Student: Our target is a putative hydrolase or acyltransferase from Alphaproteobacteria: MELSYQDIGEGHPVVILHGLFGAAKNWNSIAKQMARKYRILTVDLRNHGASPWTDTMSYVEMAQDLVEFLDQRGLDKASIVGHSMGGKVAMTMALKSPERVERLVVADIAPVKYPRMAFKSYVEKLQSVDLSTVSRRSEVDPLISDVIESSAVRAFLLGNLQSTKDGLRWMVNLETLGREMDSIGGVPAIRMDAKYDGETLFIDGASSDYIQSSHHQLIRHLFPNVQFHSIADAGHWVHAEKPHDFMAALNDFLP

The starting design is a 64-residue minibinder: GLTEKFIKKFREIEKGTPVLFVTRVEFIEAEGLSPEEFKKQLKKLLKMVMKNFEKEVEKAIDEL

In silico complex, binder last:
Amino acid sequence: MELSYQDIGEGHPVVILHGLFGAAKNWNSIAKQMARKYRILTVDLRNHGASPWTDTMSYVEMAQDLVEFLDQRGLDKASIVGHSMGGKVAMTMALKSPERVERLVVADIAPVKYPRMAFKSYVEKLQSVDLSTVSRRSEVDPLISDVIESSAVRAFLLGNLQSTKDGLRWMVNLETLGREMDSIGGVPAIRMDAKYDGETLFIDGASSDYIQSSHHQLIRHLFPNVQFHSIADAGHWVHAEKPHDFMAALNDFLP
Amino acid sequence: GLTEKFIKKFREIEKGTPVLFVTRVEFIEAEGLSPEEFKKQLKKLLKMVMKNFEKEVEKAIDEL
């Protein structure tokens, strides 16, 4: 399939992958700044942003989309940076197609199962909103606050509403995301002997509990050349909360 | 001292070994194996995890 993407700058190619309910546009500011040294490719993963909608989205399928993306760009290799769900896509790509990944950066996710029951309820609530009865994102916000209590989470999710001349529409495939939520929270299908020997960086926010010390043995098993870096005073969206510290870590790590 | 330094490293290895095992078991279930084939995969996985545990402990000793 052909993923929607932006391609800015010149030099060593770096592909950046957003997390669940995200999009390439979430990375625009970081991409612009990093493009002074690197060729930055930000992509919309399947069922997000302007990329195609599909009925399935396993990590193996999404990793294959990125292999095809590199082929379509004439790139034998690239460094891959992934946040959260995008980090699991990046890990899957590195483990299944190590020859295509120059260096791996995983932001605030471990290769373990995470419960996704809250997100499943969120998708169901978003699907329940009759968009024909509203004309602005601000009108949707109060309609979902009974299930989605955090205003920050609501704003993030509602960033996926697009205004068109026919009204509002979702830029994420809520039906597939809802159906596949357990798979998205799960682990990719990876052979028992698979590993990625390339240089690897796992970044977390110090206030985040996504990567725990108990995960490190598994991470080292899969990624023998891993480094761990924690960014002070940052939570799960480390690149948005501490963009300069995040970029500094990337600049120190990437070739 | 050396004893405290080693025990600290060992406790981290001890915490991580079940995570490695359980996570890899979850991969096996996703493949939809018969009960007999599942048992064979568990025995293979156990051997791999024990080898990895030995390797992790030896590394901790060498780094003292």

Where do they meet?

Tutor: Two binder helices lie against a target helix spanning Ser213 to Leu222, and against loops at Pro111 to Lys113 and Val187 to Met192. These structures and all the binding effects are computed, not measured, and may be mistaken. Each step is compared with the reference, the best design so far.

Student: Would leucine in place of the binder's Gly16 improve on the reference?

Tutor: No, a large setback is predicted. Gly16, in the first helix, only grazes the target's Ser214 and Gln217. The variant has no reliable placement, so I can only infer that a bulky side chain lacks room there.

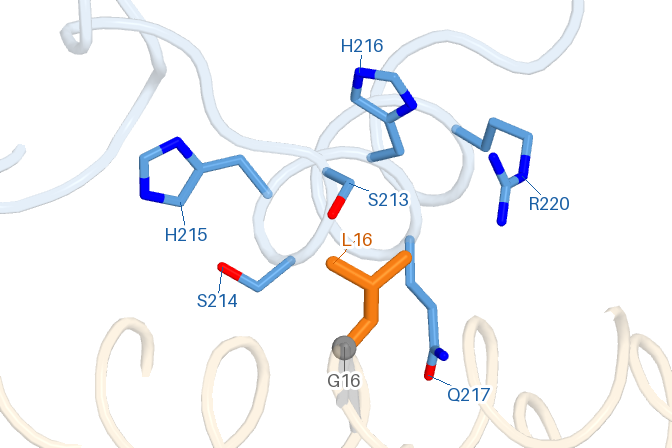
Leucine in place of Gly16, overlaid on the earlier pose near target Ser214 and Gln217, with the old residue gray, the new orange and the target blue. Each close-up shows one of several predicted models, with close polar atoms joined by dashes; the description keeps to bonds found in a majority of the models.

Student: With tryptophan in place of Phe27, does the binder hold more or less avidly?

Tutor: Apparently neither; predicted binding is about unchanged. Phe27, also in the first helix, rests against the target's Val187 and Ile190. Tryptophan keeps both and reaches Leu95 and Leu222, so this hydrophobic patch seems to accept a larger ring without rewarding it.

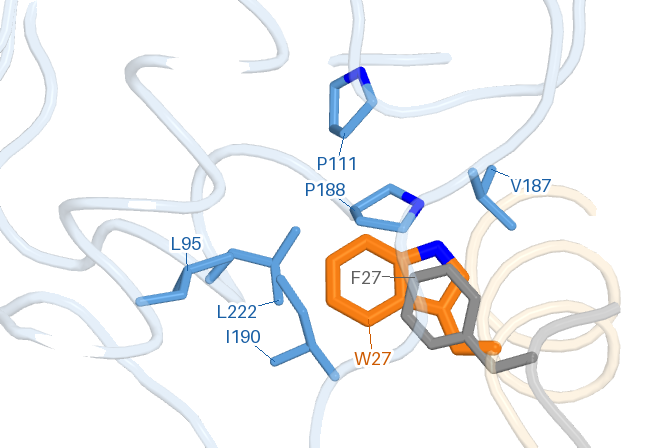
Tryptophan in place of Phe27, with target Leu95, Val187, Ile190 and Leu222.

Student: Suppose we have tryptophan in place of Gln41. Is this a poorer binder?

Tutor: Yes, a far poorer one in the prediction. Gln41, in the second helix, leans on the target's Met192. Tryptophan often suits methionine, but here no dependable pose emerges, perhaps because the rigid ring cannot fit where flexible glutamine does.

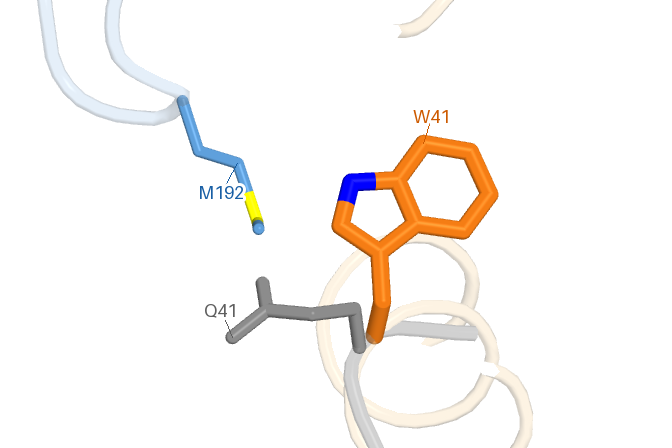
Tryptophan in place of Gln41, overlaid on the earlier pose beside target Met192.

Student: Tell me if tyrosine in place of Thr23 compromises binding.

Tutor: Yes, predicted binding is compromised. Thr23 sits in the first helix against the target's Leu218. Tyrosine may crowd that spot, though its placement is too uncertain to say.

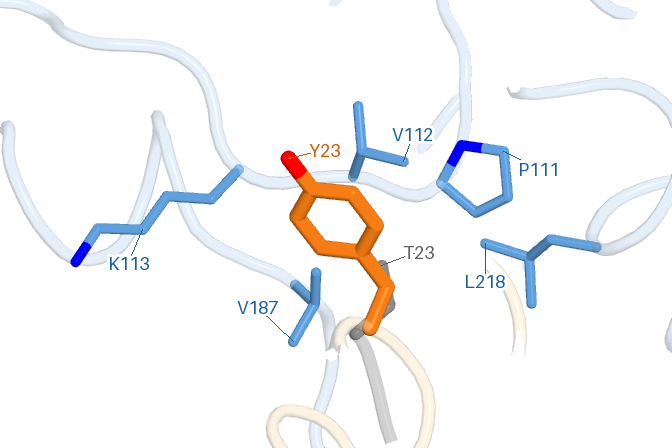
Tyrosine in place of Thr23, with target Val112, Val187 and Leu218.

Student: Would valine in place of Thr23 make a better design?

Tutor: No, the expected setback is large. Valine has nearly threonine's shape and might seem suited to the target's Leu218, yet the complex becomes uncertain. Size cannot explain both substitutions. Threonine's small, hydroxyl-bearing side chain may matter, but its contacts don't show why.

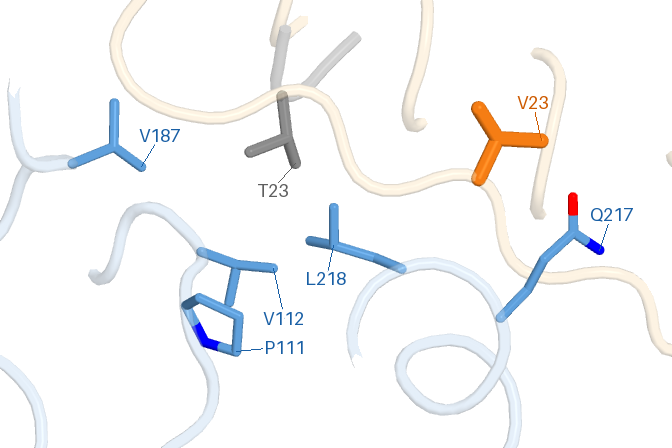
Valine in place of Thr23, overlaid on the earlier pose near target Val112 and Leu218.

Student: With phenylalanine in place of Leu45, is binding more or less avid?

Tutor: Less avid, the prediction suggests. Leu45, in the second helix, nestles against the target's Met192. Phenylalanine is hydrophobic too, but gives no trustworthy arrangement; its flat ring may be the wrong shape.

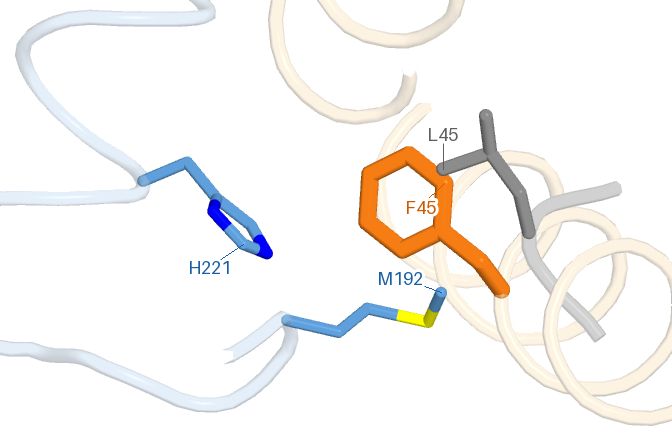
Phenylalanine in place of Leu45, with target Met192 and His221.

Student: Suppose tyrosine stands in place of Phe27. Does the binder get poorer?

Tutor: No, it is predicted to get better, and this becomes the reference. Tyrosine keeps the target's Val187 and Ile190, adds Leu222, and hydrogen-bonds to the backbone of Pro111. The binder's Thr23 also gains the target's Val112. Since tryptophan reaches Leu222 without benefit, the hydroxyl's bond is the likelier cause.

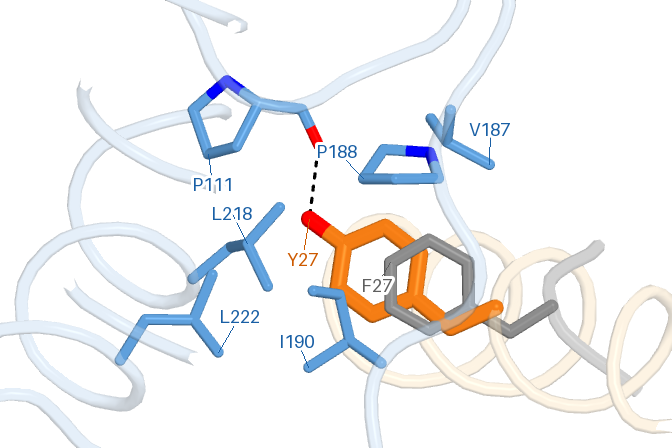
Tyrosine in place of Phe27, with target Pro111, Val187, Ile190 and Leu222.

Student: Tell me whether aspartate in place of Glu31 weakens binding.

Tutor: No, modelled binding is intact, so the reference stays. Glu31, late in the first helix, just brushes the target's Ala189, Ile190 and Arg191. The shorter aspartate makes no lasting contact, but there seems little to lose.

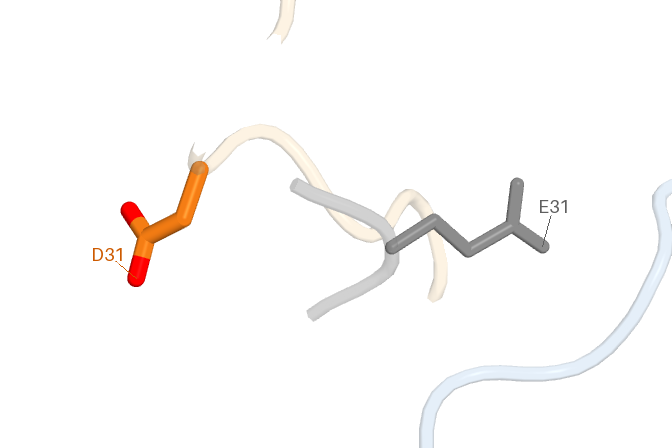
Aspartate in place of Glu31, with the old binder overlaid on the new pose and no target residue near enough to draw.

Student: Would leucine in place of Arg24 improve the design?

Tutor: Yes, an improvement is predicted, and it is carried forward. In the reference, this first-helix arginine hydrogen-bonds to the target's His221 and to the backbone of Arg191 and Met192, while touching Met192 and Leu218. Leucine gives up those bonds and fits against Met192, Leu218 and His221. The binder's Ile28 gains Met192, and its Tyr27 trades Leu222 for Pro188. I infer that a compact hydrophobic group suits these largely nonpolar surroundings better than a charge that must shed water.

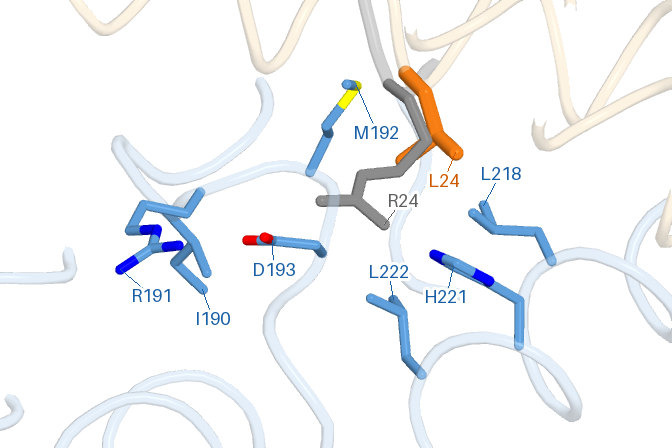
Leucine in place of Arg24, with target Arg191, Met192, Leu218 and His221.

Student: After putting glutamine in place of Glu26, is the hold more or less avid?

Tutor: Neither, by the prediction, and Glu26 stays. Both side chains only skim the target's Lys113 and Val187 from the first helix, so the charge seems unimportant. The binder's Tyr27 regains the target's Leu222, to no evident advantage.

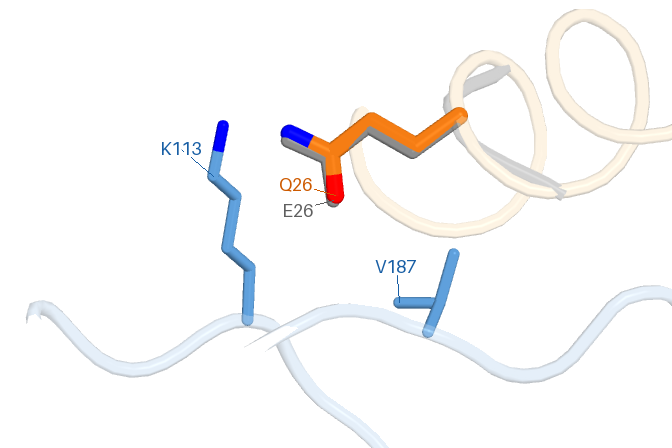
Glutamine in place of Glu26, with target Lys113 and Val187.

Student: Suppose glutamine is present in place of Glu31. Is the binder poorer?

Tutor: No, it is expected to be better, and becomes the reference. Glutamate by now lies against the target's Arg191, whereas glutamine settles on Ile190, and the binder's Tyr27 recovers Leu222. Unlike aspartate, glutamine keeps the length and drops the charge, which may suit a hydrophobic neighbour. The Leu222 contact is an unlikely explanation alone, since it also returns in the previous step.

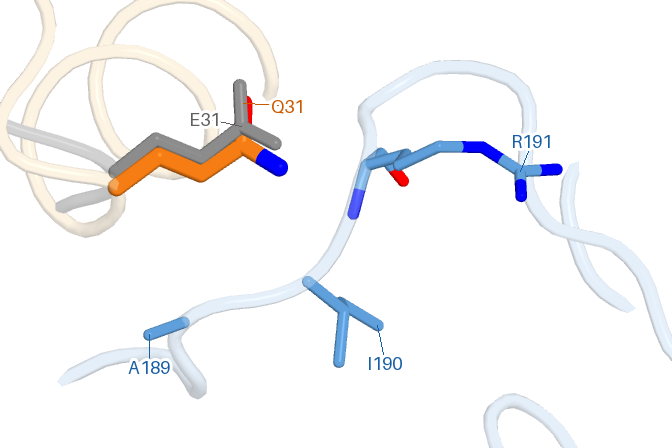
Glutamine in place of Glu31, with target Ala189, Ile190 and Arg191.

Student: Tell me if lysine in place of Glu12 compromises binding.

Tutor: No, computed binding holds about level, and the reference is kept. Glu12, in the first helix, hydrogen-bonds to the target's Ser213; lysine loses that and merely grazes Gln217. The bond is probably worth little, as is common where water competes.

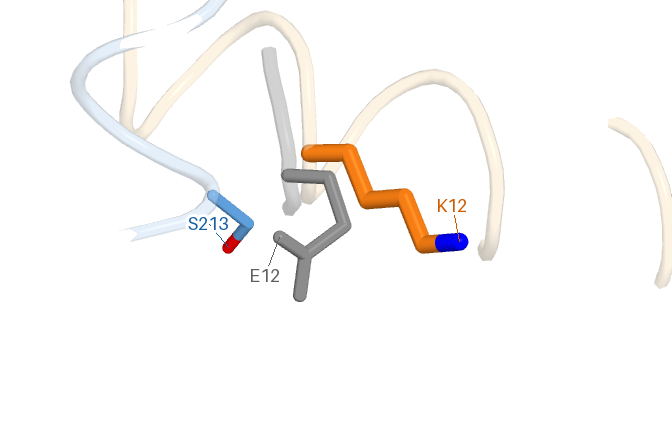
Lysine in place of Glu12, with target Ser213.

Student: Would swapping the reference for a variant with arginine in place of Leu20 help?

Tutor: No, that is a large predicted setback. Leu20, midway along the first helix, fits against the target's Leu218 and His221. With arginine there is no credible pose, plausibly because a long, charged chain disrupts close hydrophobic packing.

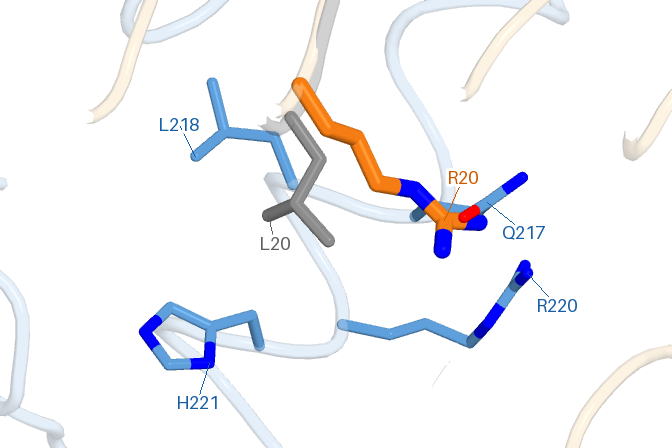
Arginine in place of Leu20, overlaid on the earlier pose near target Leu218 and His221.

Student: With isoleucine in place of Tyr27, does it bind more or less avidly?

Tutor: Less avidly, the prediction indicates. Isoleucine keeps the target's Val187 and Ile190 but loses Pro188, Leu222 and the bond to Pro111. The binder's Thr23 also loses Val112, and its Leu24 loses Met192 and Leu218, although its Val19 gains Ser214. Tyrosine's reach and hydroxyl appear to steady its neighbours too.

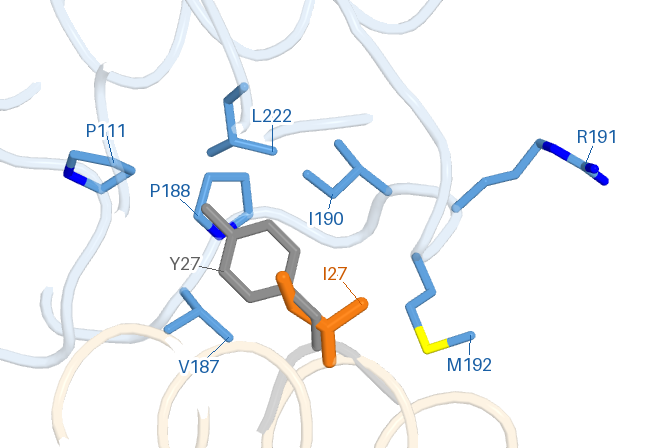
Isoleucine in place of Tyr27, with target Pro111, Val187, Ile190 and Leu222.

Student: Suppose we have threonine in place of Leu20. Is that a poorer binder?

Tutor: Yes, far poorer, as modelled. Threonine still touches the target's Leu218 and even hydrogen-bonds to its backbone, but loses His221. The binder's Tyr27 loses Leu222, and its Asn52 loses a hydrogen bond to Gln217. Together with arginine, this suggests the position needs leucine's hydrophobic bulk.

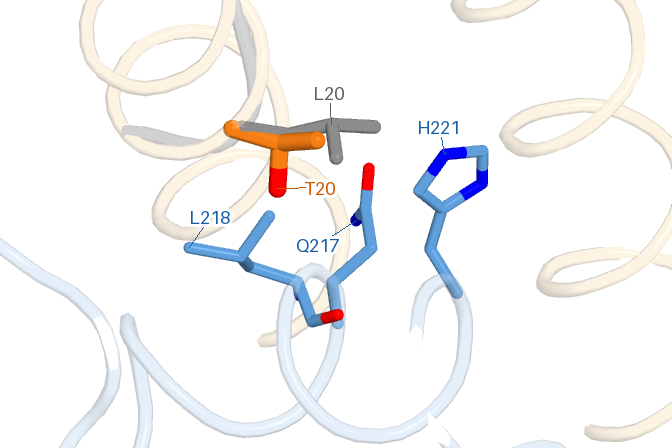
Threonine in place of Leu20, with target Gln217, Leu218 and His221.

Student: Which design is best overall?

Tutor: The one carrying Leu24, Tyr27 and Gln31, predicted to bind far better than the start, with a confidently modelled interface: GLTEKFIKKFREIEKGTPVLFVTLVEYIEAQGLSPEEFKKQLKKLLKMVMKNFEKEVEKAIDEL

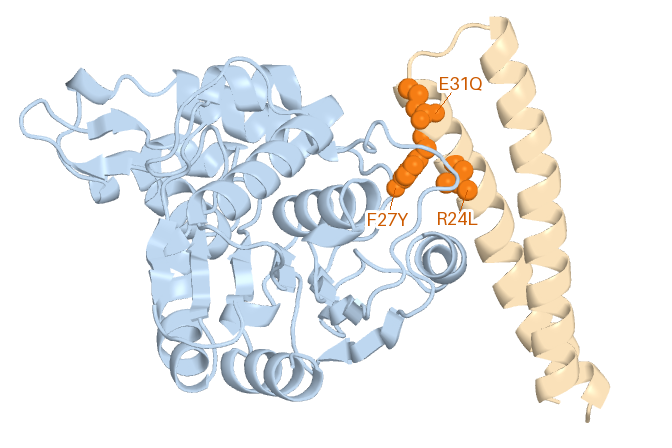
The final complex, with the target pale blue, the binder pale orange and the substituted side chains as orange spheres.

Student: What does this target want from a binder?

Tutor: The predictions favor a hydrophobic centre, with binder leucines at 20 and 24 against the target's Leu218 and His221, and Leu24 and Leu45 against Met192. They favor tyrosine at 27, covering Val187 and Ile190 while bonding to Pro111's backbone, and neutral glutamine at 31 beside Ile190.

The binder's Ile13 backbone, Thr17 and Asn52 hydrogen-bond to the target's Gln217, and its Glu56 forms a salt bridge with Arg220, though no step substitutes these. Binder positions 12 and 26 tolerate the charge changes tried.

The predictions favor keeping Gly16 and Thr23, and avoiding added bulk at 16, large rings at 23, 41 and 45, valine at 23, polar or charged side chains at 20, arginine at 24, and a short aliphatic side chain at 27.